Researcher: The target is a PilZ domain-containing protein from Gammaproteobacteria: MALSMGGNSIINVSIPNKNILYASYMPFVTDGGLFVRTNKKHNLGDEVFLLIDLIDEEEKIPVTGKVVWISPVNQGSRVQGVGIQFSPADSAKAKEKVLKYLAGLLEGNTQPTFTM

The starting antibody Fv, with heavy (HC) and light (LC) chains each numbered sequentially, is: VH: EVQLQQSGPELVQPGASVKISCKTSGYTAVRQYIHWVKQSHGKSLEWIGGILMDIGTTSYKQSFKDKATLTVDKSSSTAYMELNSLTSEDSAVYYCATGWFLYWGQGTLVTVSA VL: DILLTQSPAILSVSPGERVSFSCRASQSVKKWVHWFQQRINGSPRLLIEYADKLQSGIPSRFSGSGSGTDFTLTINSVESEDIADYYCQQLKNDIPTFGSGTKLEIK

The two are predicted to dock like this:
Amino acid sequence: MALSMGGNSIINVSIPNKNILYASYMPFVTDGGLFVRTNKKHNLGDEVFLLIDLIDEEEKIPVTGKVVWISPVNQGSRVQGVGIQFSPADSAKAKEKVLKYLAGLLEGNTQPTFTM
Amino acid sequence: EVQLQQSGPELVQPGASVKISCKTSGYTAVRQYIHWVKQSHGKSLEWIGGILMDIGTTSYKQSFKDKATLTVDKSSSTAYMELNSLTSEDSAVYYCATGWFLYWGQGTLVTVSA
Amino acid sequence: DILLTQSPAILSVSPGERVSFSCRASQSVKKWVHWFQQRINGSPRLLIEYADKLQSGIPSRFSGSGSGTDFTLTINSVESEDIADYYCQQLKNDIPTFGSGTKLEIK
Repeated sequence: MALSMGGNSIINVSIPNKNILYASYMPFVTDGGLFVRTNKKHNLGDEVFLLIDLIDEEEKIPVTGKVVWISPVNQGSRVQGVGIQFSPADSAKAKEKVLKYLAGLLEGNTQPTFTM
Repeated sequence: EVQLQQSGPELVQPGASVKISCKTSGYTAVRQYIHWVKQSHGKSLEWIGGILMDIGTTSYKQSFKDKATLTVDKSSSTAYMELNSLTSEDSAVYYCATGWFLYWGQGTLVTVSA
Repeated sequence: DILLTQSPAILSVSPGERVSFSCRASQSVKKWVHWFQQRINGSPRLLIEYADKLQSGIPSRFSGSGSGTDFTLTINSVESEDIADYYCQQLKNDIPTFGSGTKLEIK
């Protein structure tokens, strides 16, 4: 079955707080990555453009990347989310924004997730 | 299909502890954050805290830090909440939720006999 | 904590009427508000995420609007199955809070 929802769409991502950022960030992916909750179909390797509305950032953060993980589904279930690897070109920018908020969590009794 | 199956109702005496379970299935996020929410009879919902299923990192509302302890068993995909030193004010339905509050358990009624 | 004030506590309307639920935050929460329905003996059900994004599977008669401090959930033609309590929730900070709820009654 060909997935006809081809590829270069903008994915709007809302991350309202540090706990959601913490749960979404994938430090173990090369160049870093972000889990995005979606029921839209994607293929592994699809190039995507993320527009991230992040916590207190006044401007949305544009990040290019590719789909490297898709939630497993049972028969009839919709896809629950995808893992997006940051492009090498945008990795440093994306990580800087992520660490800005996750480093601050040390005051909130959460373990830091700086190791990758 | 995503399910959060909670343990059954508890009737307990004041001063006791109770441990509520929340078993998740069908949710396939890279990381899963489990929220716990209290609903006293006839009252609104109150967030207690949350826990990451994979590494056990917790966050608590300040008023629950000495009341609730959140843990996980990753191998069984089960989160737990232990409530200690129970009083009648702890009588409530307790929910677990995941998927940024998209998926909820069925609730666990805790009744603390006065 | 960010306080969410829902008004009124009870809405009583006839089938087919348009109804709006109000939620006001004690400080700006941008668009970081969810809306939930809770039927009697049921768990909360997410209707609207991030102020105005209708969840998959929720009837199109539901809609949400607002940003900053003032948020509205609207049902444009109420049906009998909509009898429930309705809660708003803010997610701006790391401690989510819920409004006190509005009960919808249908005559």

Modeller: All structures and outcomes here are model predictions, so experiments could show something different.

Researcher: What does LC W32L, in CDR-L1, do?

Modeller: Predicted binding is much weaker. LC Trp32 lies against target Ser14, Pro16 and Asp53, whereas the leucine variant cannot be placed reliably on the target. A broad, flat ring probably covers this patch better than a branched side chain.

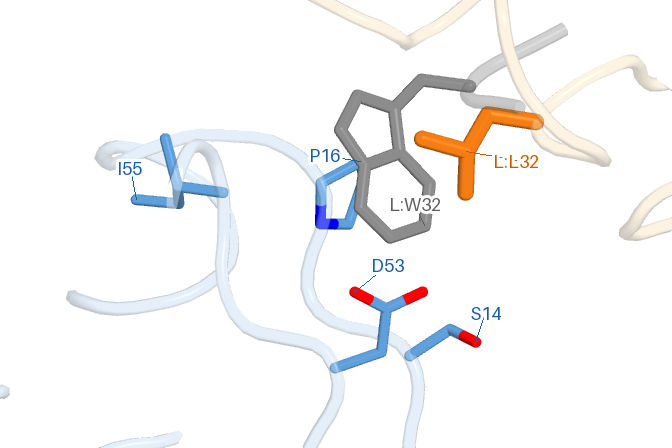
LC W32L beside target Ser14, Pro16 and Asp53, with the old side chain gray, the new one orange and target residues blue. Here and below, any dashes link polar atoms that lie close in one sampled model; only those that persist from model to model count as bonds in the text.

Researcher: And LC W32P?

Modeller: That swap is expected to hurt. Proline keeps only the contact with target Pro16. The antibody shifts, making some new contacts but losing hydrogen bonds from HC Gly26 and Thr28. The contacts don't explain why proline costs less than leucine.

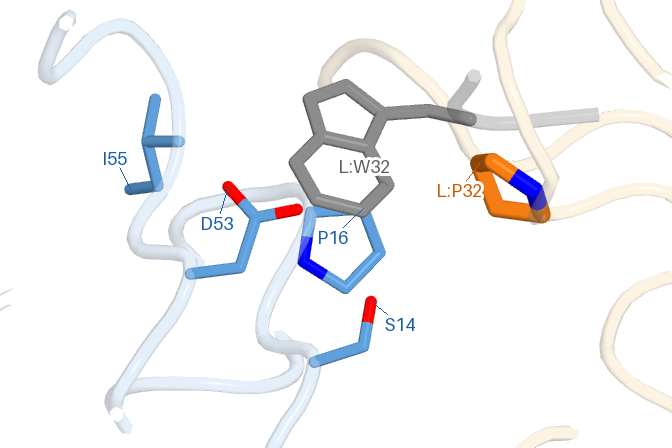
LC W32P with target Ser14, Pro16, Asp53 and Ile55.

Researcher: How does LC D94F, in CDR-L3, fare?

Modeller: It is predicted to be very harmful. LC Asp94 rests against target Lys18 and hydrogen-bonds to its backbone, while its own backbone bonds to target Asn19. With phenylalanine, no dependable binding arrangement emerges. A bulky nonpolar ring seems ill suited to this polar spot.

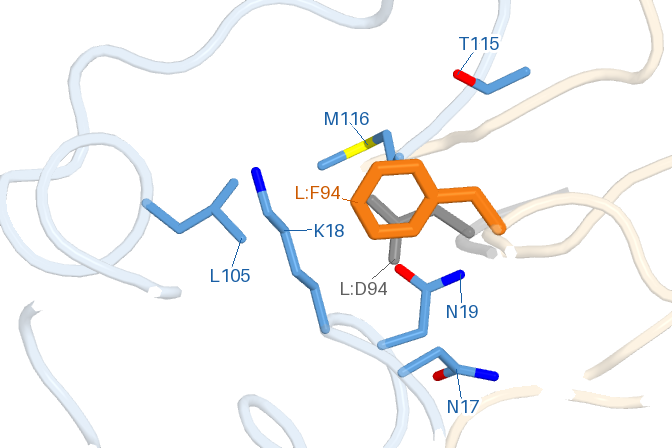
LC D94F near target Asn17, Lys18 and Asn19.

Researcher: What about LC K92S, in the same loop?

Modeller: Predicted binding is about the same. The lysine's salt bridge to target Asp56 disappears, and serine only grazes target Pro16, while contacts elsewhere come and go. The bridge appears dispensable, perhaps because water competes for its charges. The starting sequence remains the working design.

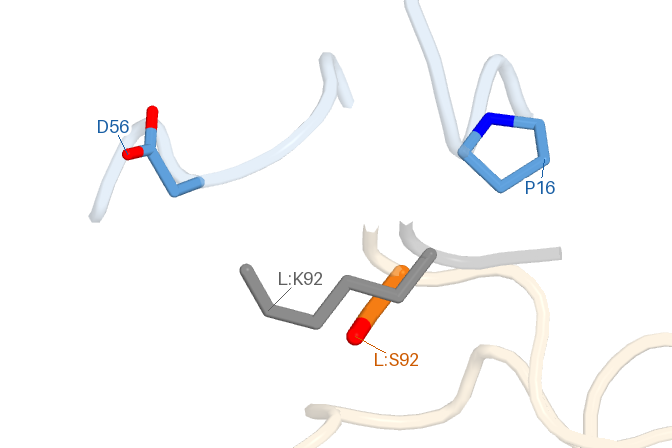
LC K92S with target Pro16 and Asp56.

Researcher: Suppose the swap is LC W32F?

Modeller: The modelled interaction gets stronger, making this the working design. Like tryptophan, phenylalanine meets target Pro16 and Asp53, but it touches Ile55 in place of Ser14. It probably preserves the flat face that aromatic rings offer proline while fitting better beside the nonpolar isoleucine.

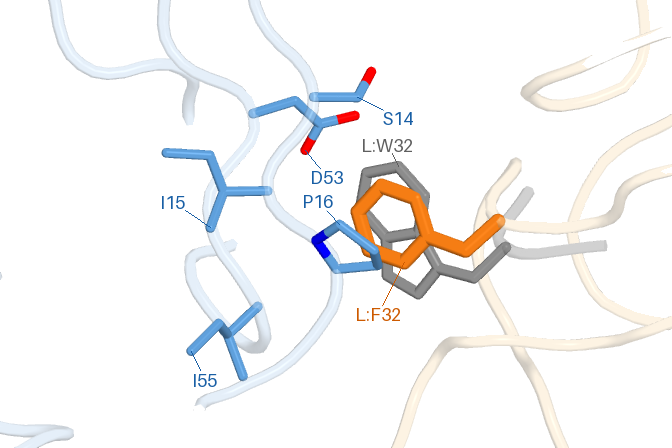
LC W32F among target Ser14, Pro16, Asp53 and Ile55.

Researcher: On that background, what does HC L52F do in CDR-H2?

Modeller: It is expected to help, and it carries forward. In the working design, HC Leu52 contacts only target Tyr22. Phenylalanine keeps that contact and reaches target Asn19 and Leu105, so the gain plausibly comes from covering more of this helical surface.

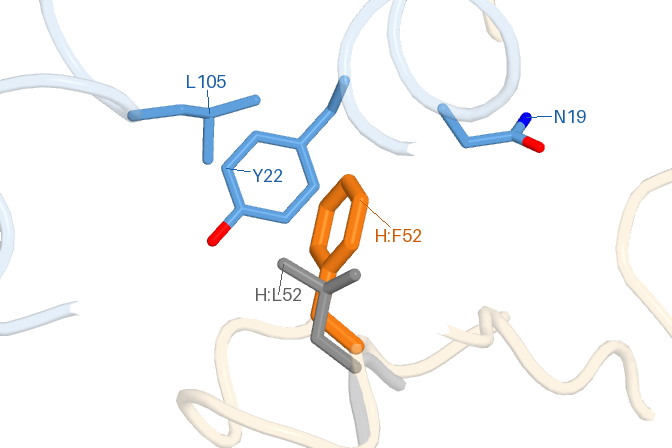
HC L52F with target Asn19, Tyr22 and Leu105, the old binder overlaid on the new pose.

Researcher: What comes of HC F52Y/G99N?

Modeller: The pair is superior by the score, and both swaps join the working design. HC Tyr52 keeps the same three partners. In CDR-H3, HC Gly99 brushes target Asn19 and Ile20, and asparagine just as lightly brushes Asn19 and Ala23. The pose moves, and LC Tyr50 gains a hydrogen bond to the backbone of target Ser14. That may contribute, but neither swap can be credited separately.

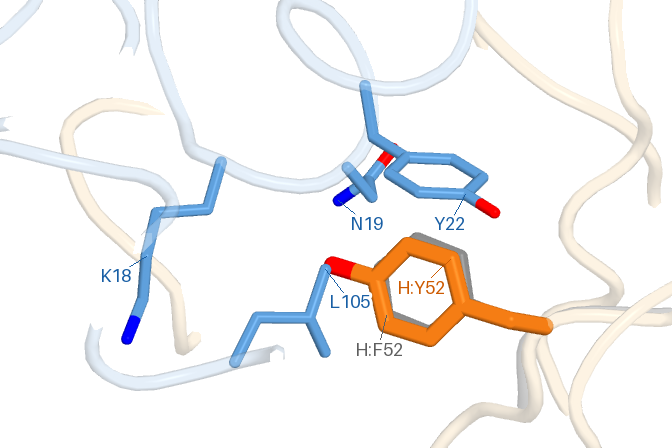
HC F52Y with target Lys18, Asn19, Tyr22 and Leu105.

Researcher: How about LC K30F, in CDR-L1?

Modeller: Predicted binding is weaker, so lysine stays. LC Lys30 forms a salt bridge with target Asp53 and hydrogen bonds to the backbone of target Ile55 and Glu57. Phenylalanine makes no lasting contact, and LC Phe32 also loses target Asp53 and Ile55. This acidic stretch seems to need a positively charged hydrogen-bond donor.

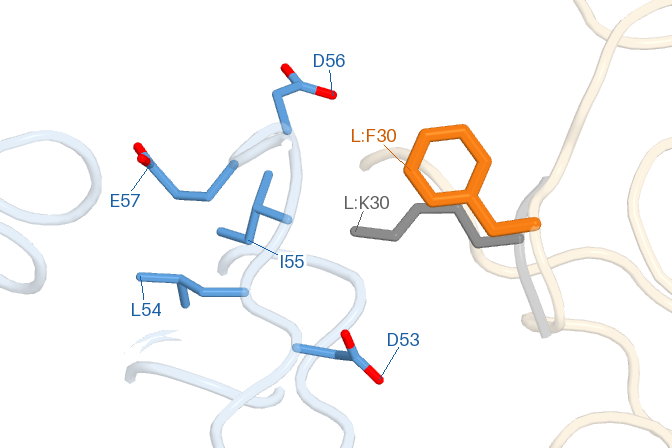
LC K30F beside target Asp53, Ile55 and Glu57.

Researcher: What happens with HC Y52V/LC K92V?

Modeller: The modelled interaction gets much weaker. HC Val52 keeps target Tyr22 but loses Asn19 and Leu105, LC Val92 gives up the bridge to target Asp56, and the antibody repositions. Since serine is tolerated at LC 92, I suspect the lost HC ring, although this pair doesn't isolate it.

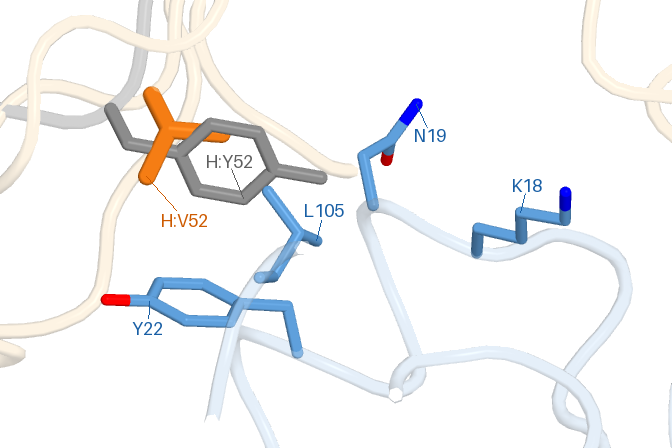
HC Y52V with target Asn19, Tyr22 and Leu105.

Researcher: And HC Y33G/LC F32L?

Modeller: Together they are far inferior by the score. In CDR-H1, HC Tyr33 leans on target Asn19, whereas glycine has no stable contact. LC Leu32 retains target Pro16 but loses Ser14, Asp53 and Ile55, all touched by phenylalanine in the working design. The pose shifts too. Leucine's showing echoes LC W32L, but either lost ring could contribute.

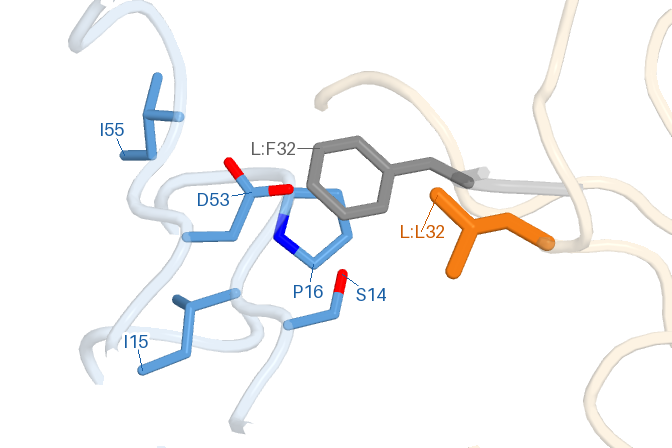
LC F32L among target Ser14, Pro16, Asp53 and Ile55.

Researcher: What is the effect of HC A29T, in CDR-H1?

Modeller: It is predicted to be harmless, with no clear gain, so alanine stays. Both residues sit against target Phe35 and Trp69. Threonine also touches target Val79 and hydrogen-bonds to its backbone. That bond may only repay the cost of taking a hydroxyl out of water.

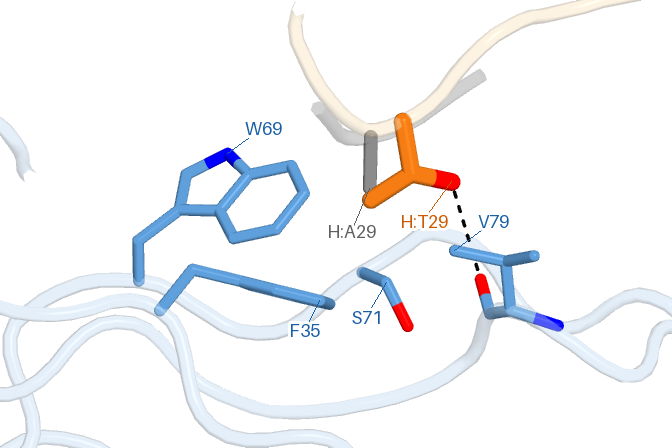
HC A29T with target Phe35, Trp69 and Val79.

Researcher: What does LC F32Y change?

Modeller: The modelled interaction holds roughly level, and phenylalanine is kept. Tyrosine still covers target Ser14 and Pro16 and now hydrogen-bonds to Asp53. However, it loses target Ile55, and LC Lys30 loses its bonds to the target backbone. These gains and losses may cancel.

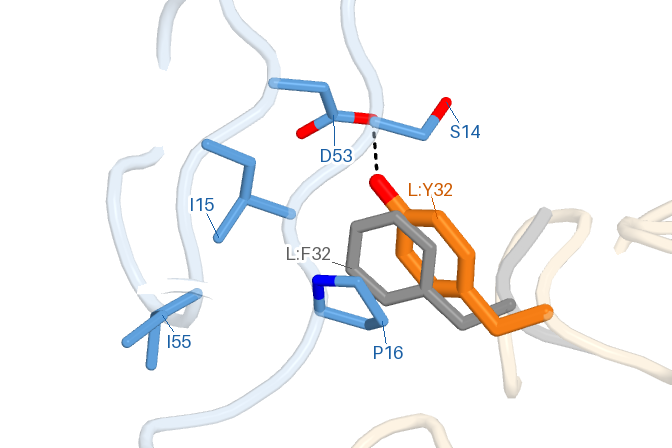
LC F32Y with target Ser14, Pro16, Asp53 and Ile55.

Researcher: How does LC K92E/D94Q turn out?

Modeller: It is expected to hurt badly. In the working design, LC Lys92 pairs with target Asp56 and LC Asp94 with target Lys18. The variant has no trustworthy pose, so I can only infer a cause. Glutamate could repel Asp56, while neutral glutamine cannot form a salt bridge with Lys18. Their shares of the loss are unknown.

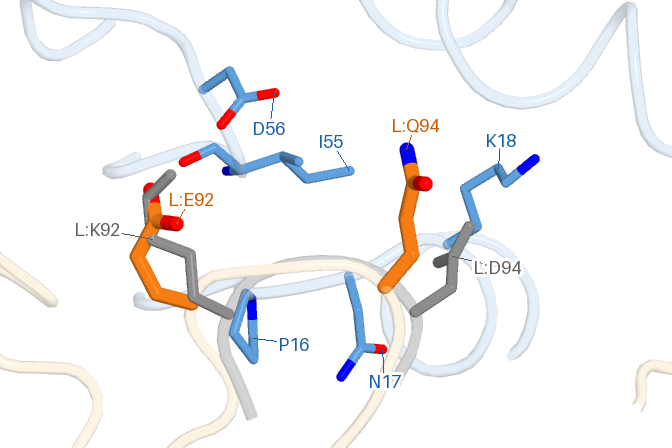
LC K92E/D94Q near target Lys18 and Asp56, the variant overlaid on the earlier design's pose.

Researcher: What about LC L91V, also in CDR-L3?

Modeller: Predicted binding is essentially unchanged, and leucine remains. Both residues contact target Pro16 and hydrogen-bond to target Asn17 through their own backbone, which probably explains why a shorter side chain suffices. LC Tyr50 loses its bond to target Ser14 at no evident cost, so that bond is a doubtful explanation for the earlier gain.

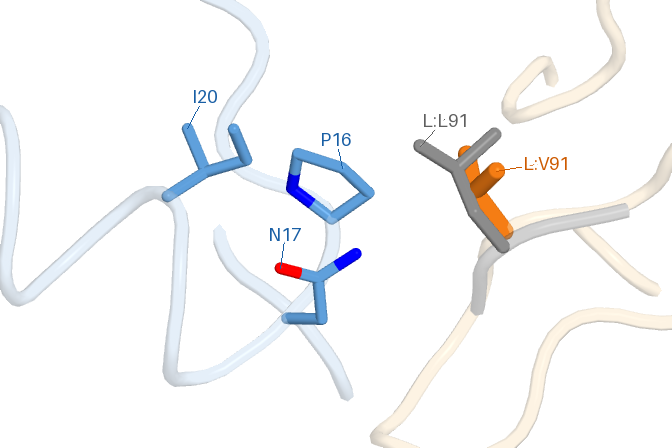
LC L91V with target Pro16, Asn17 and Ile20.

Researcher: And HC Y33L?

Modeller: This swap is predicted to be harmful, so tyrosine stays. Leucine still touches target Asn19, and HC Tyr52 even gains a hydrogen bond to it, but LC Asn93 loses its backbone bond with target Pro16. The ring may help seat the neighboring loops, though the contacts don't settle that.

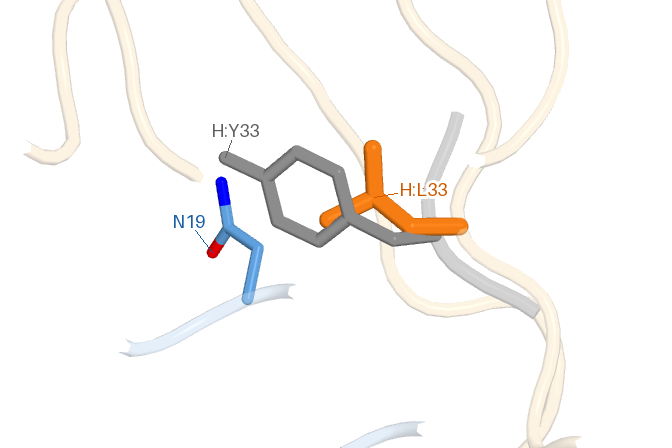
HC Y33L beside target Asn19.

Researcher: Which design comes out best overall?

Modeller: The one carrying LC W32F and HC L52Y/G99N. Its predicted binding is much stronger than the starting design's, and its interface is modelled with confidence: VH: EVQLQQSGPELVQPGASVKISCKTSGYTAVRQYIHWVKQSHGKSLEWIGGIYMDIGTTSYKQSFKDKATLTVDKSSSTAYMELNSLTSEDSAVYYCATNWFLYWGQGTLVTVSA VL: DILLTQSPAILSVSPGERVSFSCRASQSVKKFVHWFQQRINGSPRLLIEYADKLQSGIPSRFSGSGSGTDFTLTINSVESEDIADYYCQQLKNDIPTFGSGTKLEIK

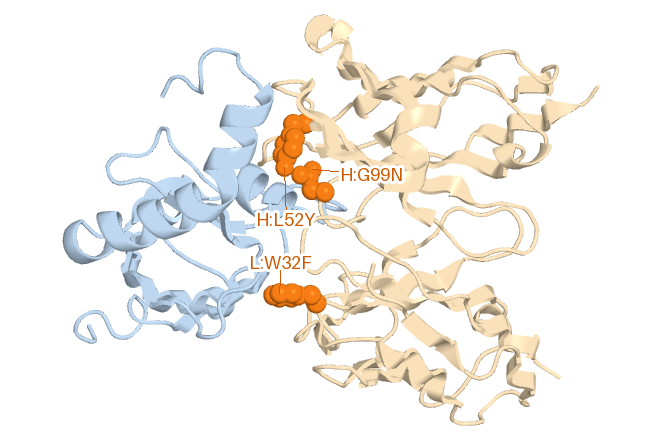
The final complex, with the target pale blue, the binder pale orange and side chains that differ from the start as orange spheres.

Researcher: So what does this target want from a binder?

Modeller: The predictions favor aromatic rings supported by well-placed charges. LC 32 suits phenylalanine or tyrosine over target Pro16 and Asp53, ahead of tryptophan. HC 52 suits a ring spanning target Asn19, Tyr22 and Leu105, with tyrosine appearing in the best design alongside HC Asn99. HC 33 prefers tyrosine to leucine against target Asn19.

Among the charges, they favor keeping LC Lys30 by target Asp53 and LC Asp94 by target Lys18. There is more freedom at HC 29, LC 91 and LC 92, which accept threonine, valine and serine respectively. HC Trp100 and LC Glu49 also engage target Arg37, but their importance is untested.

The predictions argue against leucine or proline at LC 32, and against phenylalanine in place of LC Lys30 or Asp94. On the less certain evidence of paired swaps, they also discourage shrinking HC 52 or placing an acid opposite target Asp56.